The binder covers a patch of the target made of three kinds of surface. A loop near the start of the chain (F7, V8, S9, A10, E11) lies beside strands carrying K99, F100 and C101, with R46, V48, L65 and Q66 on neighbouring strands, and a helix contributes L21 and N22. The patch is largely greasy, but basic side chains are scattered through and around it. The target is the C-terminal domain of a TonB protein from Alistipes; TonB proteins pass energy from the inner membrane to transporters in the outer membrane.

Target: MKEDLPFVSAETLPRFQGQDLNGFRKWVQERIAPSKIVPGSGIPGRVVVSFVIDTTGRLTQIRILQSPDRSLSDEVVRVLKQSPRWEPGRQFDRKVPVKFCIPVDFRQRQQPTKQDRNRD

The binder is a 68-residue chain that meets this surface with two helices. In helix 1, L8, I11, F15, A19 and H22 face the target. In helix 2, R45 pairs with the target's E11, T49 and P53 lie against S9, and Q57, V60 and F61 reach the strand around C101.

Starting design: MSKDLINLFKIIMRFLLEAFEHLKKEYEKRAKGKSKKEKRKLAKRYMKTGMKPFEAQKNVFMEKVKNE

Structure prediction before any mutation:
Amino acid sequence: MKEDLPFVSAETLPRFQGQDLNGFRKWVQERIAPSKIVPGSGIPGRVVVSFVIDTTGRLTQIRILQSPDRSLSDEVVRVLKQSPRWEPGRQFDRKVPVKFCIPVDFRQRQQPTKQDRNRD
Amino acid sequence: MSKDLINLFKIIMRFLLEAFEHLKKEYEKRAKGKSKKEKRKLAKRYMKTGMKPFEAQKNVFMEKVKNE
């Protein structure tokens, strides 16, 4: 396996539909099947996944770094494979592959208390 | 009680450390044979690059609250 290591940073990071990595994380969170989301019943469901945005903007090299359960990490993989193309990263005006990692939460039963509703 | 947050921090820190090591090696390769002025400009550029994933990864993993 003789490949250039993916960059973990670049002068211009890959962009997902004009958004940064957190925008992509939200996109993933919105697509997790509702049946996989556990309402605070005791098992914290967080999967940490890494992937590479290659020089053509495709999401590749998906690796599960931490998972409480295989069904949850399989769901993350399923959603990541649905990713449309990204804008690739660049270093010195050259497209480069860039590696990211994100957490995906499967526990969504938290109510933000207090301080909700603050208007301008 | 969960050590979940500590394990997550370790993953992030290892990820960032590898990034800095990789960028440092890339800088050293490109700086070879350059003038002192060019080396300084190049180093500044790589340092700026190295801060980007730290900020992006931090926001995703930390409880960075609001941003308007």

All structures and all changes in binding described here are computed, not measured. Each design is compared with the incumbent, the best design so far.

### V60->T

With V60->T, the overall complex is predicted to be about as tightly bound as before, and the incumbent stays. V60, in helix 2, lies against the target's L21, N22, I102 and P103. Threonine is close to valine in size but swaps a methyl group for a hydroxyl. The model does not settle on a reliable placement for T60, so its contacts cannot be read and the tie goes unexplained.

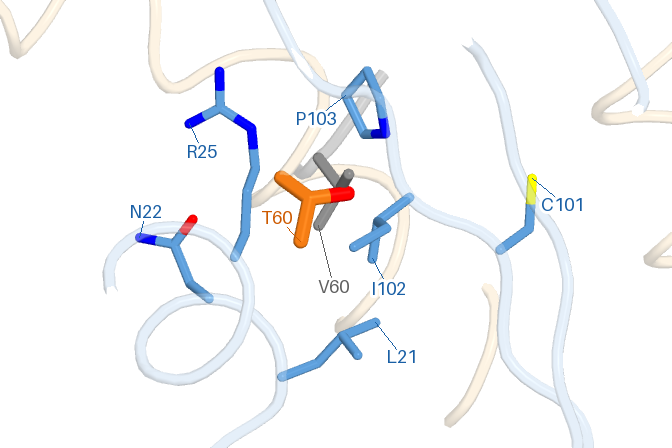
Binder change V60->T beside target residues L21, N22, R25, C101, I102 and P103, with the old side chain in gray, the new one in orange and the target in blue. The close-ups each come from a single predicted structure, whose polar contacts are dashed; a bond that most other predictions lack is treated as absent in the text.

### K52->R

Following K52->R, the modelled complex shows essentially unchanged binding, so the incumbent stays again. K52 sits in helix 2, where its side chain hydrogen-bonds to the backbone of the target's E11 and rests against that residue. Arginine keeps the positive charge, which may be why little changes. The placement of R52 is itself uncertain, so the model does not show whether the old contacts survive.

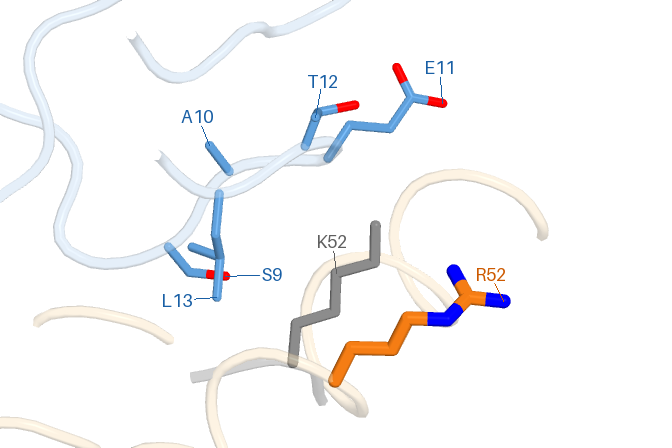
Binder change K52->R beside target residues S9, A10, E11, T12 and L13.

### H22->E + E63->D

Were the binder to take on H22->E + E63->D, the predicted result would be a large improvement in binding. Both changes are carried forward in the new incumbent. In helix 1, H22 touches the target's F7; E22 instead lies against V8 and forms a salt bridge with K99. Near the end of helix 2, E63 has no lasting contact, whereas D63 hydrogen-bonds to N22 and forms a salt bridge with R25. Elsewhere the binder's N7 gains a hydrogen bond to Q66, while R30 and L42 lose their contact with F92. Two new pairings of opposite charge plausibly help, but this design cannot divide the credit between them.

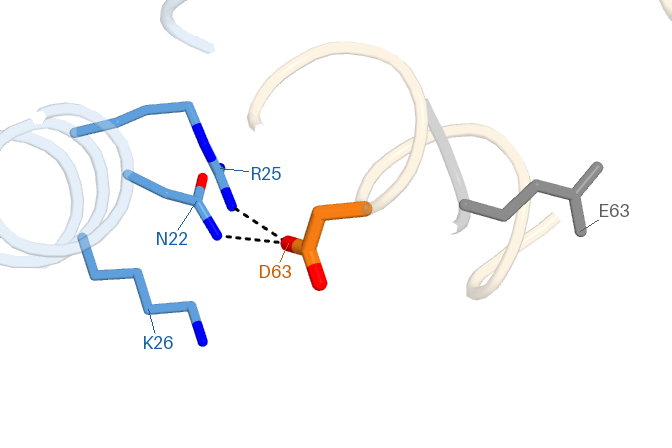
Binder change E63->D beside target residues N22, R25 and K26, with the old binder laid onto the new pose.

### L8->Y + A19->L

Variant L8->Y + A19->L has a lower predicted affinity for the target than the incumbent, which is kept. L8, near the start of helix 1, lies against the target's R46 and P103. Y8 keeps both and adds I43 and V48, while L19 touches V8 just as A19 does. The larger side chains therefore lose nothing directly, but N7 gives up its hydrogen bond to Q66 and T49 its own to Q91. The added bulk may disturb these neighbours, though which change matters is unresolved.

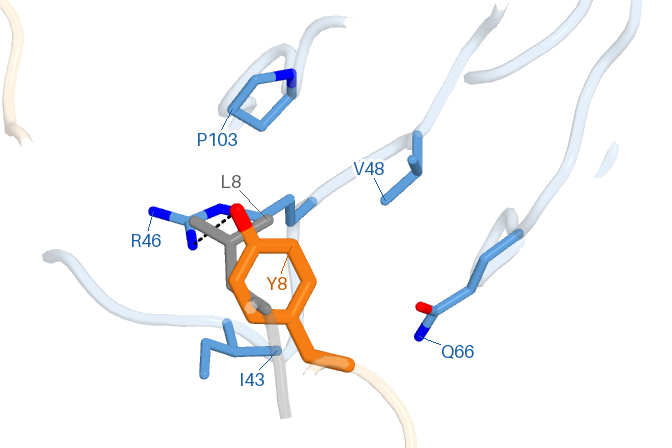
Binder change L8->Y beside target residues I43, R46, V48, Q66 and P103.

### P53->H

With P53->H, the overall complex is predicted to be more tightly bound, and H53 is carried forward into the new incumbent. P53 lies in helix 2, against the target's S9. H53 keeps that contact, adds F100, and its side chain hydrogen-bonds to the backbone of K99. Some nearby contacts fall away, including that of K52 with L13 and that of Q57 with C101. The likely gain is that histidine offers both an aromatic ring for F100 and a polar group for the strand, where proline's side chain offers only a small greasy surface.

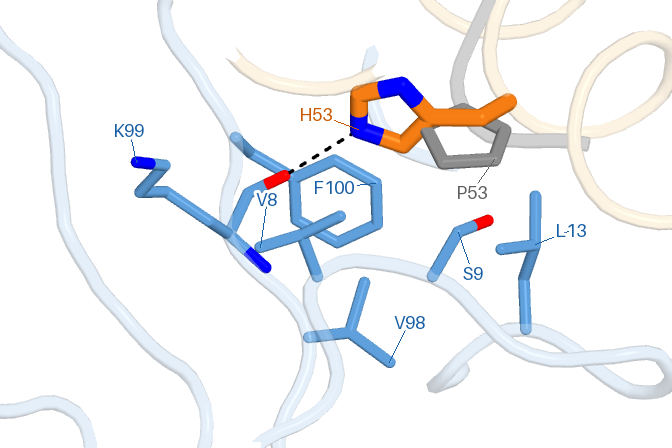
Binder change P53->H beside target residues V8, S9, L13, V98, K99 and F100.

### E22->H

Following E22->H, the modelled complex shows severely impaired binding, and the incumbent keeps E22. This puts back the starting residue while D63 and H53 remain, so it isolates position 22. H22 touches the target's F7 as well as V8, the only contact listed for E22 in the incumbent. Away from the change, N7 loses Q66 and L8 loses P103. The extra contact evidently does not compensate; losing a negative charge in a region that includes the basic K99 is a plausible reason.

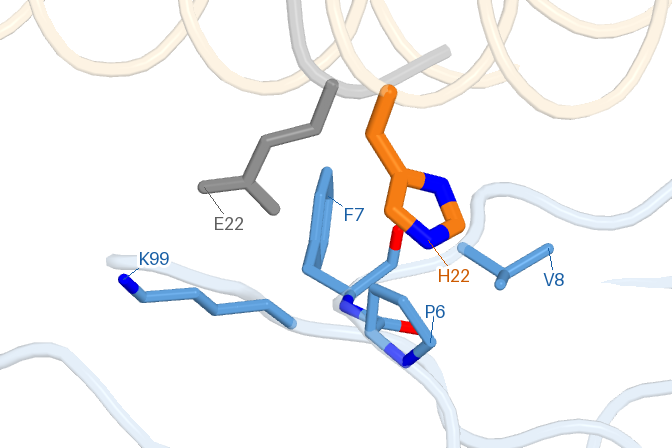
Binder change E22->H beside target residues P6, F7, V8 and K99.

### R30->F + D63->Y

Were the binder to take on R30->F + D63->Y, the predicted result would be a large loss of binding, so neither is kept. R30, late in helix 1, sits near the target's R94, a like charge. F30 removes that clash and lies against F92. At the far end of helix 2, Y63 still touches N22 but lacks D63's hydrogen bond to it and its salt bridge with R25. Tyrosine cannot replace an acid's charge, which probably contributes, but the pair does not show how much each change costs.

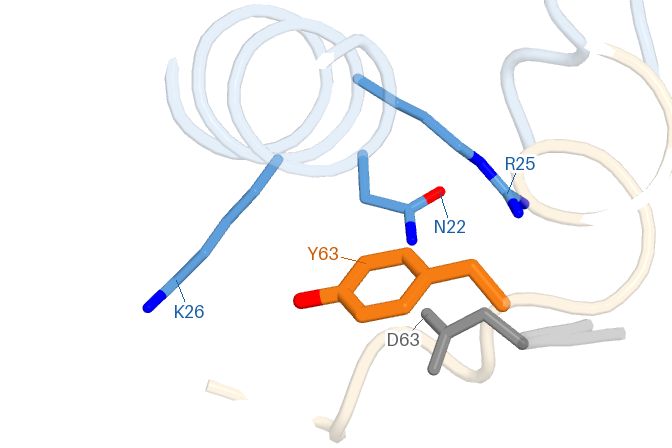
Binder change D63->Y beside target residues N22, R25 and K26.

### E26->Q

Variant E26->Q has a lower predicted affinity for the target than the incumbent, and E26 stays. E26, in helix 1, touches the target's L5. The side chain of Q26 hydrogen-bonds to the backbone of P6 and also meets F7, so the local contacts look richer. Farther along the same helix, N7 loses Q66 and L8 loses P103. Glutamine is nearly the size of glutamate but uncharged, so the missing charge may matter, although the contacts show no partner for it.

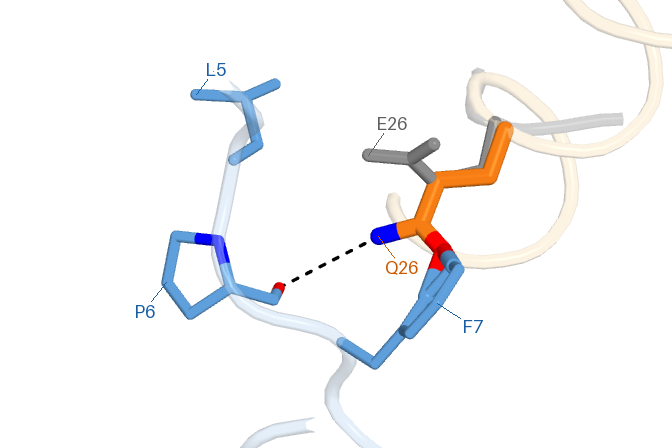
Binder change E26->Q beside target residues L5, P6 and F7.

### R30->F + A56->F

With R30->F + A56->F, the overall complex is predicted to be far more loosely bound, and the incumbent is unchanged. F30 finds no lasting contact here. A56, in helix 2, only grazes the target's L13 and L21, whereas F56 presses on L13, D20, L21 and F100. Meanwhile D63 loses its hydrogen bond to N22 and K64 its contact with P103. A large ring in place of a small alanine may push the helix out of its best position, but the two changes are not separated.

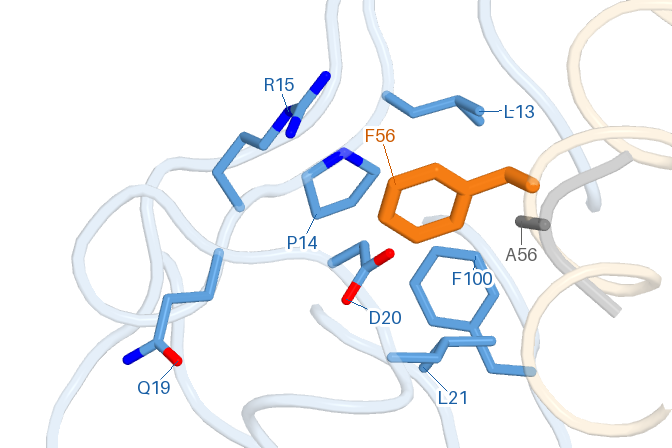
Binder change A56->F beside target residues L13, P14, R15, Q19, D20, L21 and F100.

### I12->E + E22->Y

Following I12->E + E22->Y, the modelled complex shows impaired binding, and the incumbent stays. I12, in helix 1, is at the edge of the interface, and both it and E12 only brush the target's C101. Y22 makes more contact than E22, reaching F7 and S9 as well as V8. Still, I11 loses L65 and T49 loses its hydrogen bond to Q91. Tyrosine, like histidine earlier, lacks the negative charge of E22, though I12->E may share the blame.

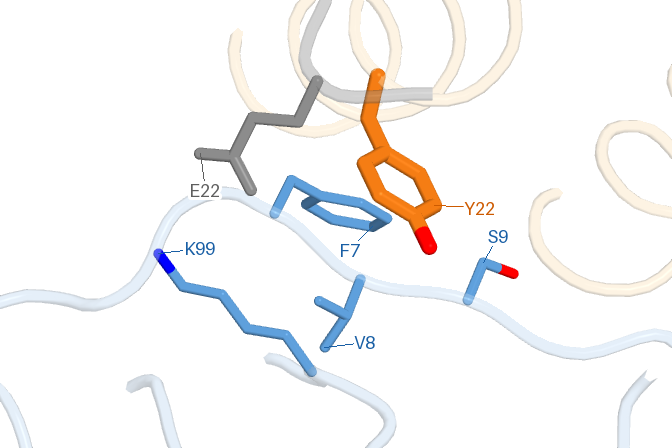
Binder change E22->Y beside target residues F7, V8, S9 and K99.

### E26->Y

Were the binder to take on E26->Y, the predicted result would be a large loss of binding, so E26 remains. Y26 makes the same new contacts as Q26 did: a side-chain hydrogen bond to the backbone of the target's P6, and a touch on F7. Again N7 loses Q66 and L8 loses P103, and now D63 also loses its hydrogen bond to N22. Tyrosine removes the charge and adds bulk, which might explain a heavier penalty than glutamine's.

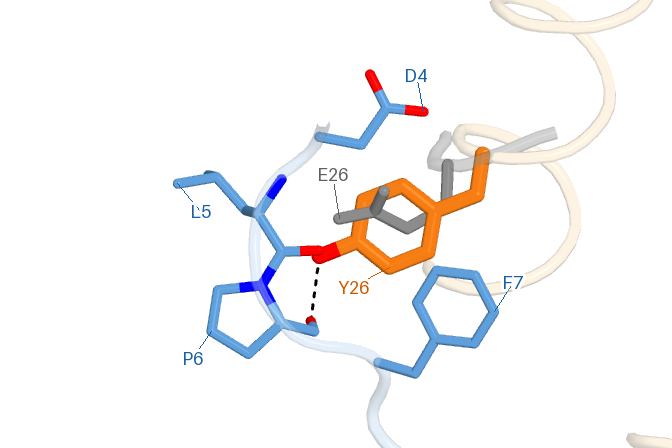
Binder change E26->Y beside target residues D4, L5, P6 and F7.

### I11->M

Variant I11->M has a far lower predicted affinity for the target than the incumbent, which keeps I11. This residue faces the target from helix 1, against V48, L65 and Q66, and M11 touches exactly the same three. The visible differences lie elsewhere: N7 loses Q66 and L8 loses P103, while F61 picks up C101, I102 and P103. Methionine is longer and more flexible than isoleucine and may fill the space less well, but the contacts alone do not explain so large a drop.

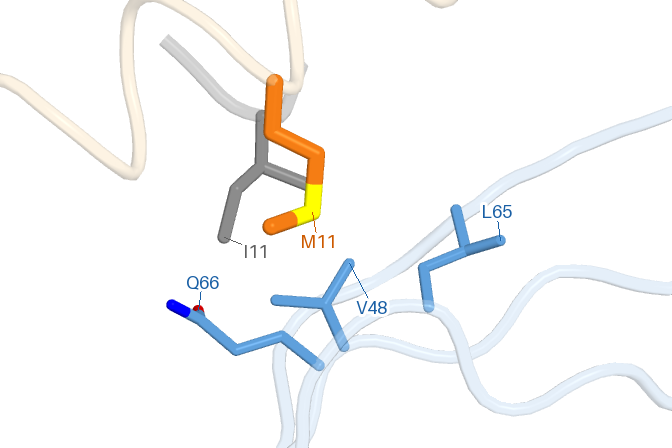
Binder change I11->M beside target residues V48, L65 and Q66.

### D63->Q

With D63->Q, the overall complex is predicted to be more loosely bound, and D63 is retained. As the only change, this one tests the position directly. D63 hydrogen-bonds to the target's N22 and forms a salt bridge with R25; Q63 merely grazes N22. The likeliest reason is the lost negative charge, since glutamine is polar but cannot form a salt bridge with arginine. The contacts of N7 with Q66 and L8 with P103 disappear as well.

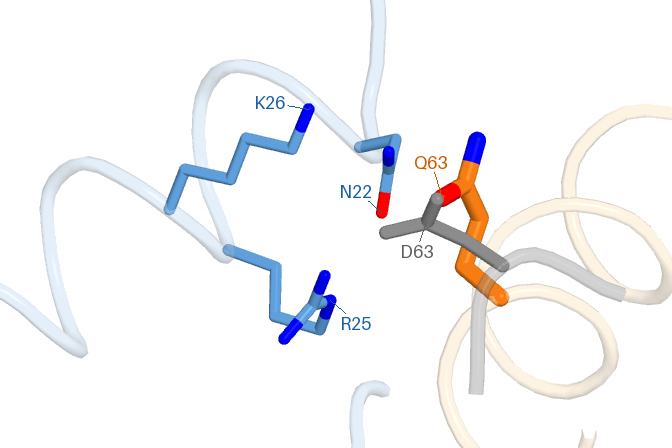
Binder change D63->Q beside target residues N22, R25 and K26.

### L8->V + I11->V

Following L8->V + I11->V, the modelled complex shows impaired binding, and neither change is adopted. Both residues lie on the target-facing side of helix 1. V8 keeps R46 and gains V48 but no longer reaches P103; V11 holds on to V48, L65 and Q66. N7 loses its hydrogen bond to Q66. Valine is the smaller side chain in both cases, so a less well filled greasy contact is a reasonable guess, with the two positions sharing the uncertainty.

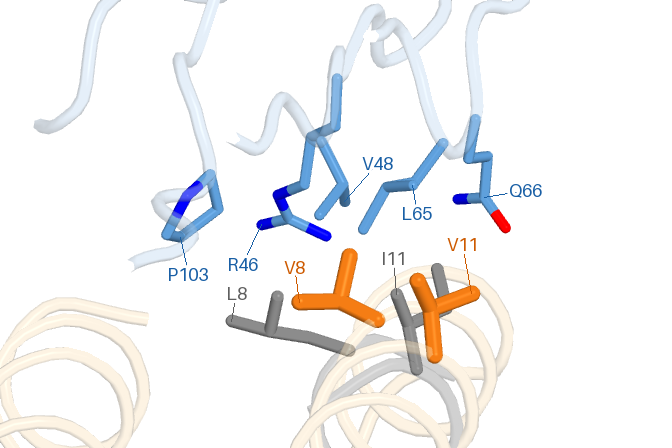
Binder changes L8->V and I11->V beside target residues R46, V48, L65, Q66 and P103.

### L5->Q + Q57->I

Were the binder to take on L5->Q + Q57->I, the predicted result would be a large loss of binding, and the incumbent stands. L5, near the start of helix 1, barely meets the target's R46, and Q5 has no lasting contact. In helix 2, the side chain of Q57 hydrogen-bonds to the backbone of C101. I57 lies against F100 and C101 but cannot form that bond. Greasy contact may be a poor exchange for the lost polar one, although L5->Q could also contribute.

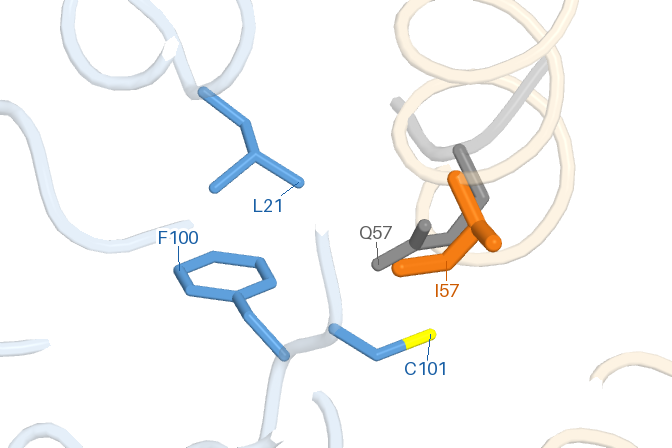
Binder change Q57->I beside target residues L21, F100 and C101.

### R30->F + Q57->W

Variant R30->F + Q57->W has a far lower predicted affinity for the target than the incumbent, which is kept. Neither new side chain finds a lasting contact. F30 leaves the neighbourhood of the target's R94, and W57 loses the hydrogen bond that Q57 makes to the backbone of C101. K64 also loses P103, while D63 gains a salt bridge with K26. Tryptophan is much bulkier than glutamine and may not fit here, but the effect of F30 cannot be subtracted.

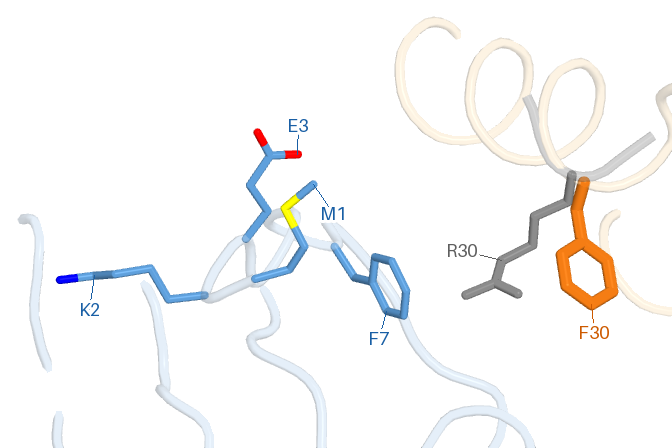
Binder change R30->F beside target residues M1, K2, E3 and F7.

### A19->F

With A19->F, the overall complex is predicted to be far more loosely bound, so A19 stays. This small residue sits mid-helix 1 against the target's V8. F19 loses V8 and touches F7 and S9 instead. The disturbance is not confined to that spot: L8 loses P103, and D63 loses both its hydrogen bond to N22 and its contact with that residue. The ring is probably too large for the space alanine occupies.

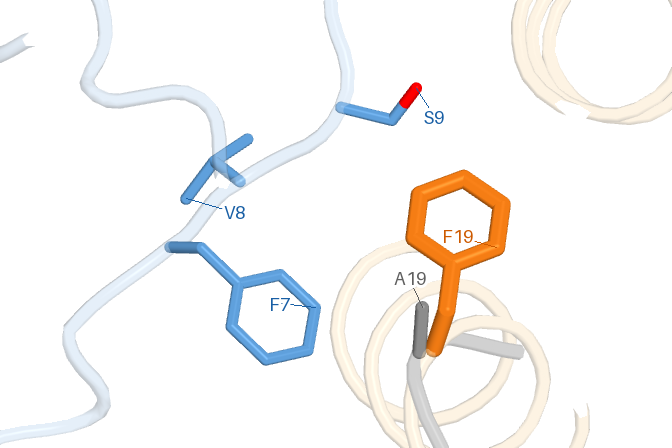
Binder change A19->F beside target residues F7, V8 and S9.

### D4->I

Following D4->I, the modelled complex shows severely impaired binding, and D4 is kept. Near the start of helix 1, the backbone of D4 hydrogen-bonds to the target's R46. I4 has no lasting contact, and N7 loses Q66, L8 loses P103 and I11 loses V48. Isoleucine has a backbone too, so the missing bond suggests that this end of the helix settles differently, not that a bonding group is absent.

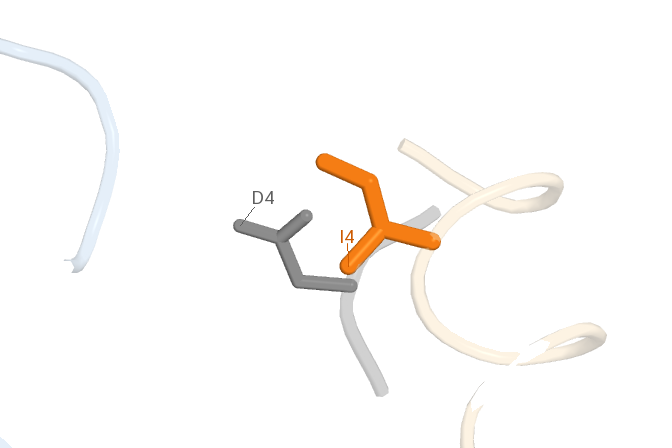
Binder change D4->I, with the old binder laid onto the new pose and no target residue close enough to be drawn.

### R30->I + V60->Q

Were the binder to take on R30->I + V60->Q, the predicted result would be a loss of binding, and the incumbent remains. I30 has no lasting contact. Q60 keeps the target's L21 and P103, gives up N22, and gains R25, I102 and a side-chain hydrogen bond to the backbone of C101. By contact alone Q60 looks like a gain, so the contacts do not explain the result. Placing a polar side chain against a mostly greasy patch may carry a cost, or the loss may come from I30.

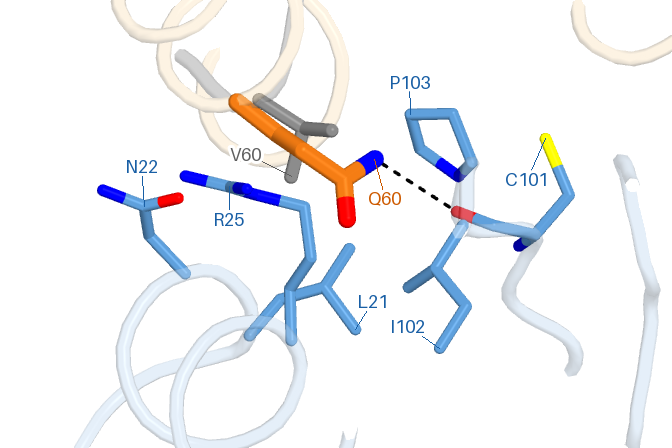
Binder change V60->Q beside target residues L21, N22, R25, C101, I102 and P103.

### The best design

The overall best is the starting design with H22->E, E63->D and P53->H, and it is predicted to bind far better than the start.

Final design: MSKDLINLFKIIMRFLLEAFEELKKEYEKRAKGKSKKEKRKLAKRYMKTGMKHFEAQKNVFMDKVKNE

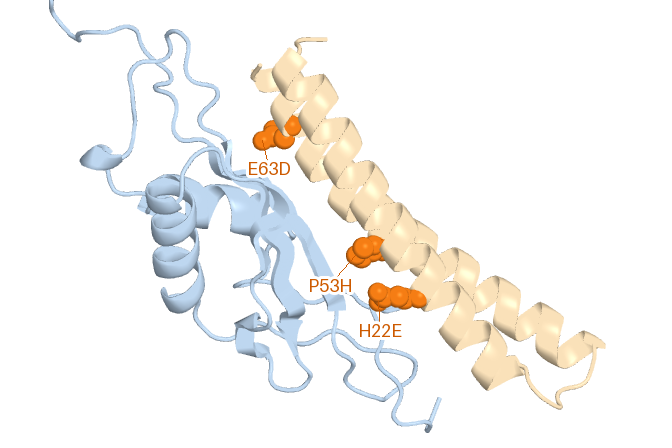
The whole final complex, with the target in pale blue, the binder in pale orange and the side chains that differ from the start as orange spheres.

### What this target wants from a binder

The predictions favor acidic side chains at a few chosen places. Position 22 wants glutamate: histidine alone is much worse, and tyrosine, tested alongside I12->E, is also worse. Position 63 wants aspartate, close to the target's R25 and N22; glutamine alone weakens the complex, and tyrosine does no better in a pair. Position 26 also favors glutamate, even though glutamine and tyrosine gain contacts there.

The greasy face of helix 1 favors close fit over size. I11 should stay, since methionine is much worse and valine is no help in a pair. L8 appears best as leucine, though tyrosine and valine were tried only in pairs. A19 should stay small: phenylalanine is much worse, and leucine fares poorly alongside L8->Y. D4 is best left alone.

In helix 2, histidine at 53 suits the ring of F100 and the backbone of K99. Q57 probably earns its place through its hydrogen bond to C101, but both replacements came with other changes. V60 tolerates threonine, and K52 tolerates arginine. A56->F is best avoided, with the same caution about pairing. R45 and T49 make steady contacts with E11 and S9 but were never varied.

R30 is unresolved: it sits near a like charge, yet every design that replaces it is predicted to be worse, always with a second change present. More broadly, added contacts are a poor guide here. Many weaker designs gain some at the changed residue while N7 loses Q66 or L8 loses P103, so a new side chain should be judged by whether the rest of the interface stays in place.